User: The target is a phosphotyrosine protein phosphatase I domain-containing protein from Eubacteriales.

Target sequence: MRIVFVCTGNTCRSPMAEGLARGILGADIQVESAGLAAWEGEPAAAQAVQVLKEKGIDLTSHQARLARREILASADWIIPMTGAHEVQLKGAFPEFAAKIKRLGRWAGDGKDQDIPDPWGGSVERYRRCAEDMEALLHKVKASLEGRH

Starting minibinder, 75 residues: SEEHDKRLGALIIEAQRLRKRALELSEEYRRDPAKARARRQERFAAVIKLNFAGDVAGLERLIAETKAELERVEQ

Structure prediction before any mutation:
Amino acid sequence: MRIVFVCTGNTCRSPMAEGLARGILGADIQVESAGLAAWEGEPAAAQAVQVLKEKGIDLTSHQARLARREILASADWIIPMTGAHEVQLKGAFPEFAAKIKRLGRWAGDGKDQDIPDPWGGSVERYRRCAEDMEALLHKVKASLEGRH
Amino acid sequence: SEEHDKRLGALIIEAQRLRKRALELSEEYRRDPAKARARRQERFAAVIKLNFAGDVAGLERLIAETKAELERVEQ
């Protein structure tokens, strides 16, 4: 199974989601990320690197990628961070609509919560963002273990 | 097609690289880096729109235009 997390810049939310998911979902699941407005090669935000380092996850080698058709086509699931990202993805890539599922819906939470943008905020804002995504990813893990 | 998607991806990467270089060599960038950040966003927006459209020809035109811009700046 191959999963691609999508946010805007691929420097804050989706790199953190990628790093967290790699640790939580296990080695059988290939995890990547991209951004709808990413500048190719940009590093993860320093705050994102710091927060995940506190969790034993190294983001220092992250390089941002634009959400290109070749990346999205290879994914089994495309996981936007927000409803706005979901609408943008489905509008730009209607051929992939069936595999686009917002993180909150993928977690089976009943509430389709958006992951707030931590951009321009403190390390603490990034930490809360990571905690929110981590909680949802644990629910995804539990759901996947219950499937046939 | 897979070949089309790979071609598109290669053009996106080249377009962003060239547009970044053109900005960095511009008189505007040297004079006012903060204002130049806004122009970076403009150049970036063009590539994003062409990516969404899957517009290979548009990316090729943008690359050619950017190469011409670079020639004028480096002269």

How does this design sit on the target?

Expert: It uses its first and third helices. From helix 1, D5, I12 and I13 reach the target stretch from L66 to E70, Q16 hydrogen-bonds to the backbone of target A38 and E40, and K20 rests against target W39. From helix 3, R40 and F44 cover that same tryptophan loop, with R40 forming a salt bridge to target E42. Further along, binder N51 and F52 hydrogen-bond with target R69, and the F52 ring meets target L36, A92 and F93.

Every structure and outcome here is a computer prediction of binding, with nothing measured. Each trial is compared with the template, meaning the best design so far.

User: What does R43->F do?

Expert: It ranks higher and becomes the template. On helix 3, the arginine has no lasting contact with the target, and the phenylalanine only grazes target W39. Binder R19 also reaches that tryptophan, and R40 gains a hydrogen bond to the target's A37 backbone, while a few contacts elsewhere drop away. The benefit may come from a better enclosure for W39 more than from the new ring's own contact.

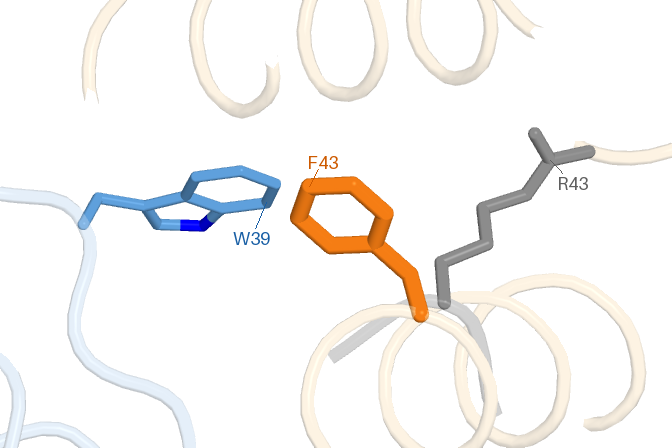
R43->F near target W39 with the two designs overlaid, showing the old side chain in gray, the new one in orange and target residues in blue. These views use one predicted model apiece and draw its polar contacts as dashes; the text counts only contacts that most of the models share.

User: And F44->N, next door?

Expert: That is a predicted loss, so F44 stays. Its ring spans target A37, A38, W39 and L66. Asparagine adds a hydrogen bond to the A37 backbone but no longer reaches A38 or L66, and binder L23 loses W39. In this pose, the bond apparently does not repay the lost coverage.

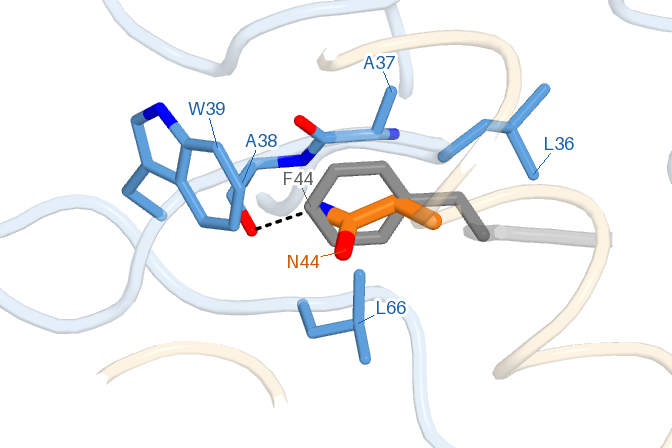
F44->N beside target A37, A38, W39 and L66.

User: What about G9->E + A36->Y?

Expert: The pair comes out ahead in the prediction, and both are carried forward. On helix 1, glycine hardly reaches target R68, whereas glutamate lies against it and forms a salt bridge, despite the like charge of target E70 nearby. On helix 3, position 36 goes from no steady contact to brushing target W39. The salt bridge is a plausible contributor, but this trial cannot divide the credit between the mutations.

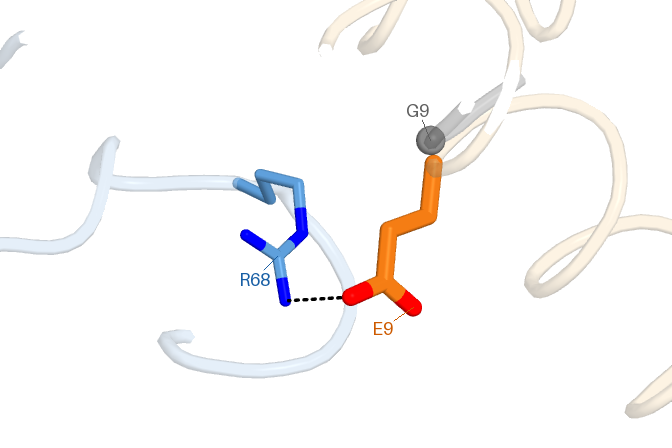
G9->E next to target R68.

User: How does F52->R fare?

Expert: It ranks far lower. In the template, this helix 3 phenylalanine lies against target F93, P94 and E95. The variant has no reliable placement, so there are no new contacts to read. A long, charged side chain probably suits this partly nonpolar patch poorly, even with a glutamate close by.

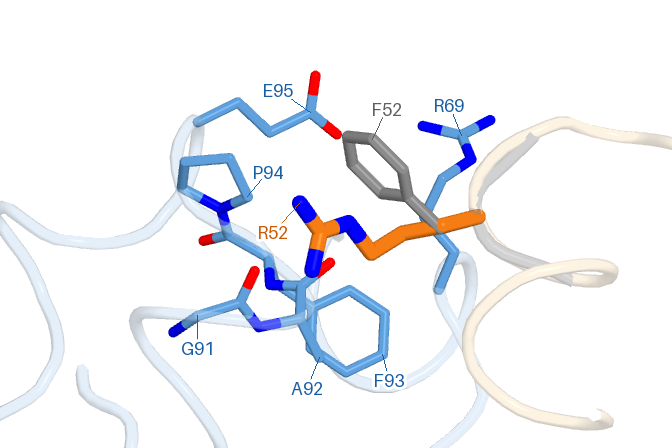
F52->R near target F93, P94 and E95, with the designs overlaid.

User: And the opposite substitution at another position, R40->F?

Expert: Predicted affinity falls sharply, and the model cannot settle on a complex. Binder R40 both leans on target W39 and hydrogen-bonds to the A37 backbone. Phenylalanine could offer a surface to the tryptophan, but its side chain cannot donate that bond, which may be the problem.

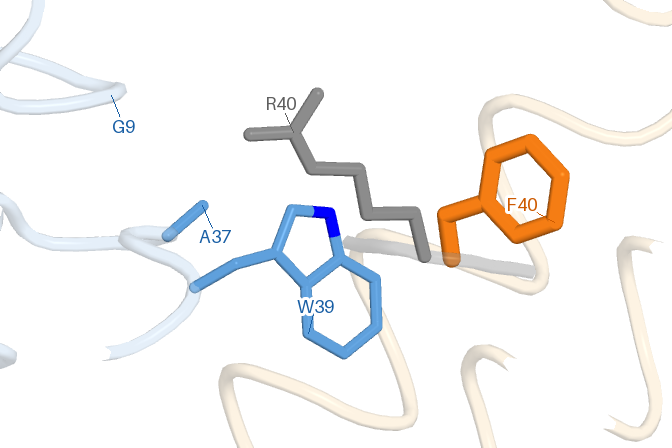
R40->F near target A37 and W39, with the designs overlaid.

User: What happens with Q16->Y?

Expert: It scores far below the template. From helix 1, the glutamine hydrogen-bonds to the backbone of target A38 and E40 and touches W39. With tyrosine the docking becomes uncertain. One reading is that a large, rigid ring has no room so close to the loop's backbone.

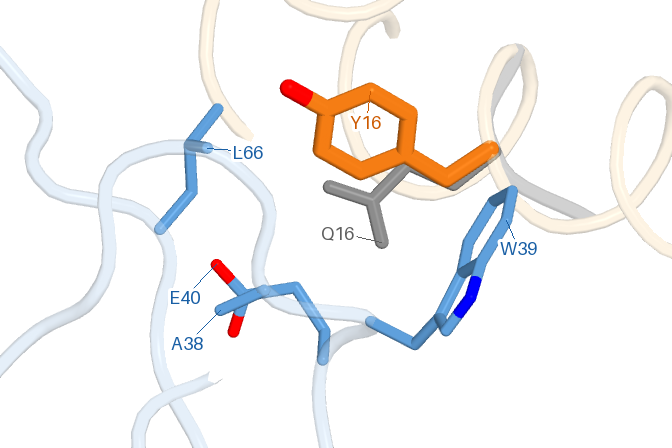
Q16->Y beside target A38, W39 and E40, with the designs overlaid.

User: Further along helix 1, what about L23->R?

Expert: The result is a large predicted loss, with no dependable pose. Leucine gives target W39 a compact, nonpolar neighbor. Arginine can lie against tryptophan, as binder R40 does, but its length and charge seem not to suit this spot.

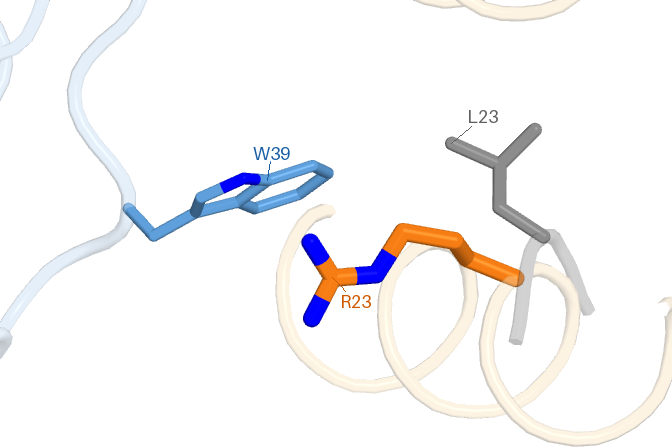
L23->R near target W39, with the designs overlaid.

User: What does N51->S do?

Expert: It comes out far behind in the prediction, and the binder's position is left unresolved. On helix 3, N51 touches target R68 and hydrogen-bonds to the R69 backbone. Serine is also polar, but may be too short to do the same in this pose.

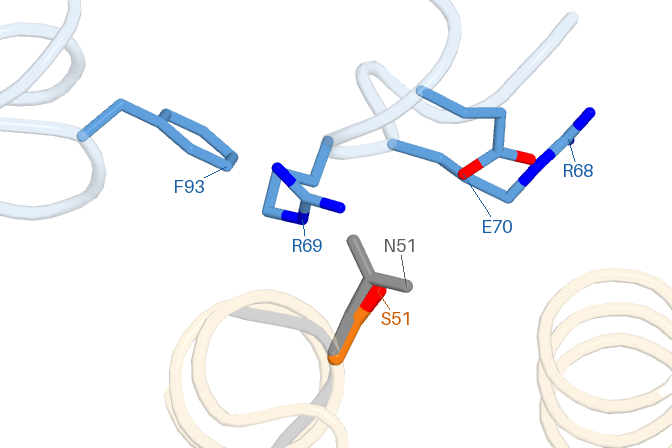
N51->S near target R68 and R69, with the designs overlaid.

User: Back at position 23, how about L23->Y?

Expert: This too ranks far lower. Leucine's contact with target W39 gives way to no trustworthy arrangement at all. Since an uncharged ring fares as poorly as arginine, charge alone is an unlikely explanation, and the position may simply lack room for a larger side chain.

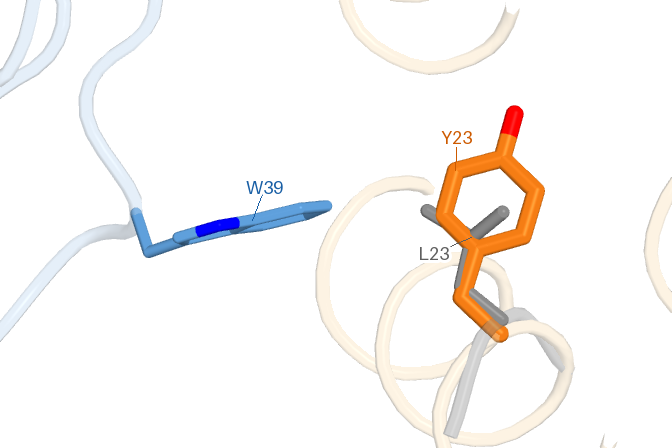
L23->Y near target W39, with the designs overlaid.

User: And F44->R?

Expert: Predicted affinity drops steeply, with no convincing complex. Arginine would put a charge where the binder's ring covers target A37, A38, W39 and L66. That largely nonpolar surface probably offers little to compensate for burying it. The template is unchanged.

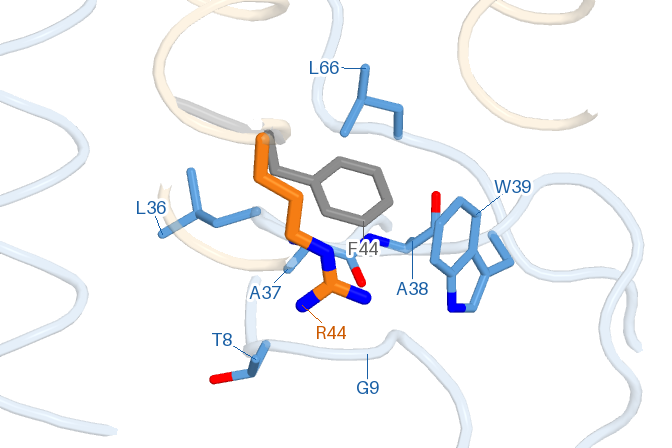
F44->R among target A37, A38, W39 and L66, with the designs overlaid.

User: What about F52->V?

Expert: It scores above the template and replaces it. The pose shifts: where phenylalanine meets target F93, P94 and E95, the smaller valine sits against Q88 and G91 on a target helix. Binder D5 gains a salt bridge to target R69, and I12 reaches L66. Binder E9 trades its R68 salt bridge for a hydrogen bond to the R69 backbone, and both acidic residues move clear of target E70. A compact side chain seems to let the whole binder seat more favorably.

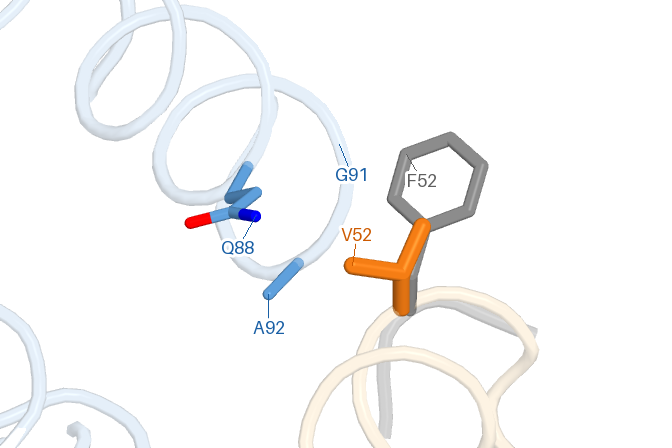
F52->V near target Q88, G91 and A92, with the designs overlaid.

User: How does I12->L compare?

Expert: The prediction is essentially level, so I12 stays. On helix 1, isoleucine rests against target L66, while leucine only skims it. Neighboring contacts rearrange, with binder I13 exchanging target E40 for R68. The gains and losses appear to cancel.

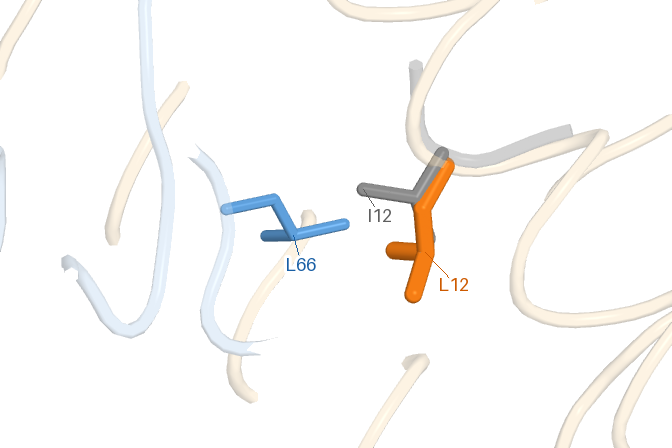
I12->L beside target L66.

User: And I12->M?

Expert: That one ranks lower. Methionine still contacts target L66, but binder I13 loses E40 and L66, and K20 loses E42. The contacts do not fully explain the result, though a branched side chain may seat this part of the helix better than a long, flexible one.

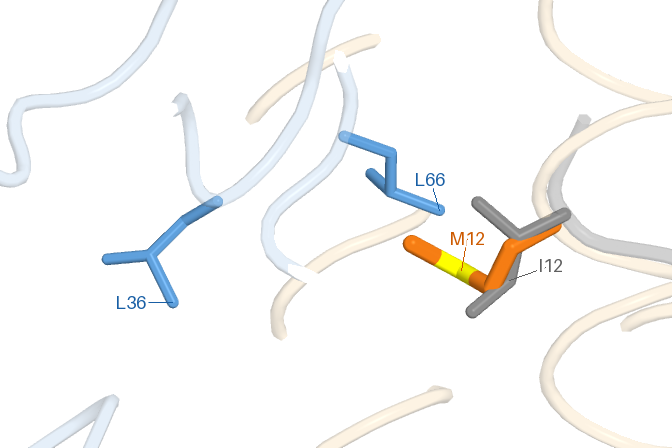
I12->M near target L36 and L66.

User: What does F44->N do on the current template?

Expert: This time it is a predicted gain, and it is kept. In the shifted pose, the ring touches target T8, G9, A37 and W39. Asparagine retains only A37, but binder R19 and F43 now reach W39, and Q16 bonds to the A38 backbone, although I13 and K20 lose contacts. Removing the ring may let its neighbors close around the tryptophan. The same mutation lost ground earlier, so its effect depends on the surrounding design.

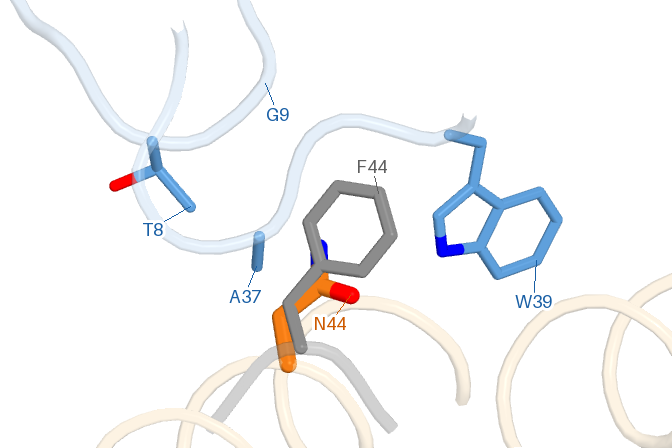
F44->N beside target T8, G9, A37 and W39.

User: Then what about N44->T?

Expert: Predicted affinity falls, and asparagine remains. Threonine still touches target A37, but binder R19 and F43 both lose W39. Small size is evidently not enough, and in this pose position 44 may matter mainly through how it arranges its neighbors.

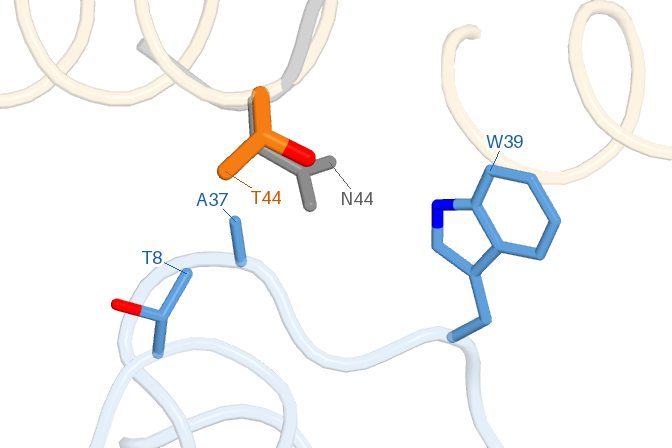
N44->T near target T8, A37 and W39.

User: How does Q16->G turn out?

Expert: It comes out ahead in the prediction and joins the template. Glutamine's hydrogen bonds to the backbone of target A37 and A38 disappear, and glycine makes only glancing contact with W39. In exchange, binder E9 reaches target L66, and I13 regains E40 and L66. Glycine usually destabilizes a helix, but here it may let helix 1 nestle closer. Limited room would also fit the earlier tyrosine result.

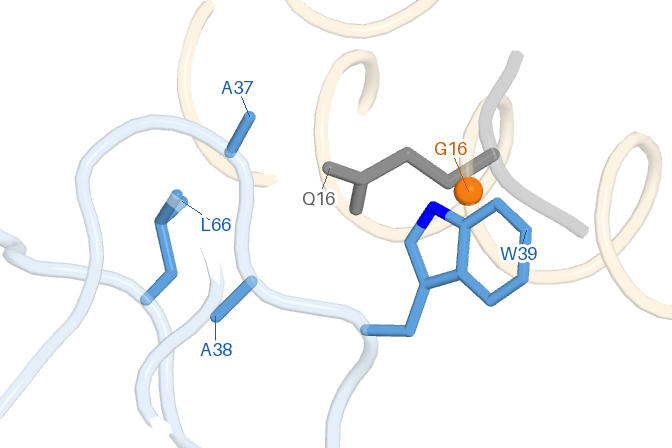
Q16->G beside target A37, A38, W39 and L66.

User: What about I48->Y?

Expert: It scores far below the template, and the model finds no secure placement. From helix 3, isoleucine fits among target L36, A37 and Q88. Tyrosine is longer and carries a polar tip, so it probably overfills that space.

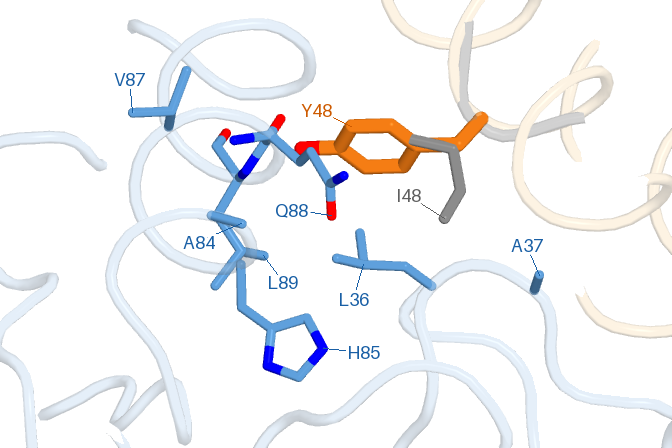
I48->Y near target L36, A37 and Q88, with the designs overlaid.

User: And D5->Q + V52->M?

Expert: Together they leave the prediction about where it is, and neither is adopted. Glutamine at binder position 5 still touches target R69 but gives up the salt bridge. Methionine at 52 keeps target Q88 and G91 and adds A92. A loss may be offsetting a gain, or both mutations may be neutral.

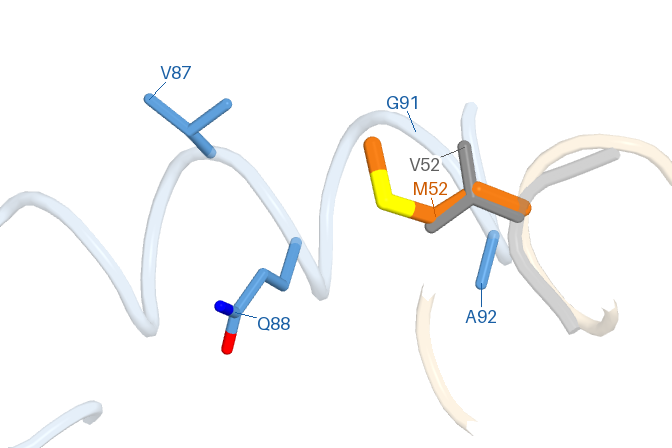
V52->M near target Q88, G91 and A92.

User: Which design is best overall?

Expert: The template carrying G9->E + Q16->G + A36->Y + R43->F + F44->N + F52->V. It ranks far above the starting design, and its interface is predicted with confidence.

Final sequence: SEEHDKRLEALIIEAGRLRKRALELSEEYRRDPAKYRARRQEFNAAVIKLNVAGDVAGLERLIAETKAELERVEQ

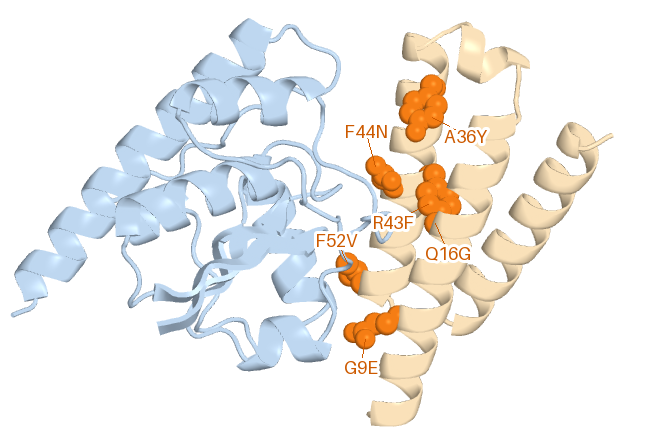
The whole final complex, with the target in pale blue, the binder in pale orange and the side chains that differ from the start as orange spheres.

User: So what does this target want from a binder?

Expert: The predictions favor surrounding target W39 with aromatic and long side chains, here binder F43, R19, K20 and R40. Arginine suits position 40, where it also forms a salt bridge with target E42 and joins binder R37 and Q41 against target W119.

Along helix 1, they favor branched nonpolar residues against target L66, as at I12 and I13, and glycine at 16. Acidic D5 and E9 complement the target's R68 and R69, though neither has its contribution isolated. Along helix 3, they favor asparagine at 44 against target T8 and A37 in the final pose, isoleucine at 48 beside L36, and a modest nonpolar residue at 52 against Q88 and G91.

They disfavor tyrosine at binder positions 16, 23 and 48, arginine at 23, 44 and 52, phenylalanine at 40, and serine at 51. Several of those results come from before the pose shift, and position 44 shows that preferences can change with context. Overall, the predictions favor side chains sized to let both helices sit closely, even at the cost of an individual hydrogen bond or a large aromatic contact.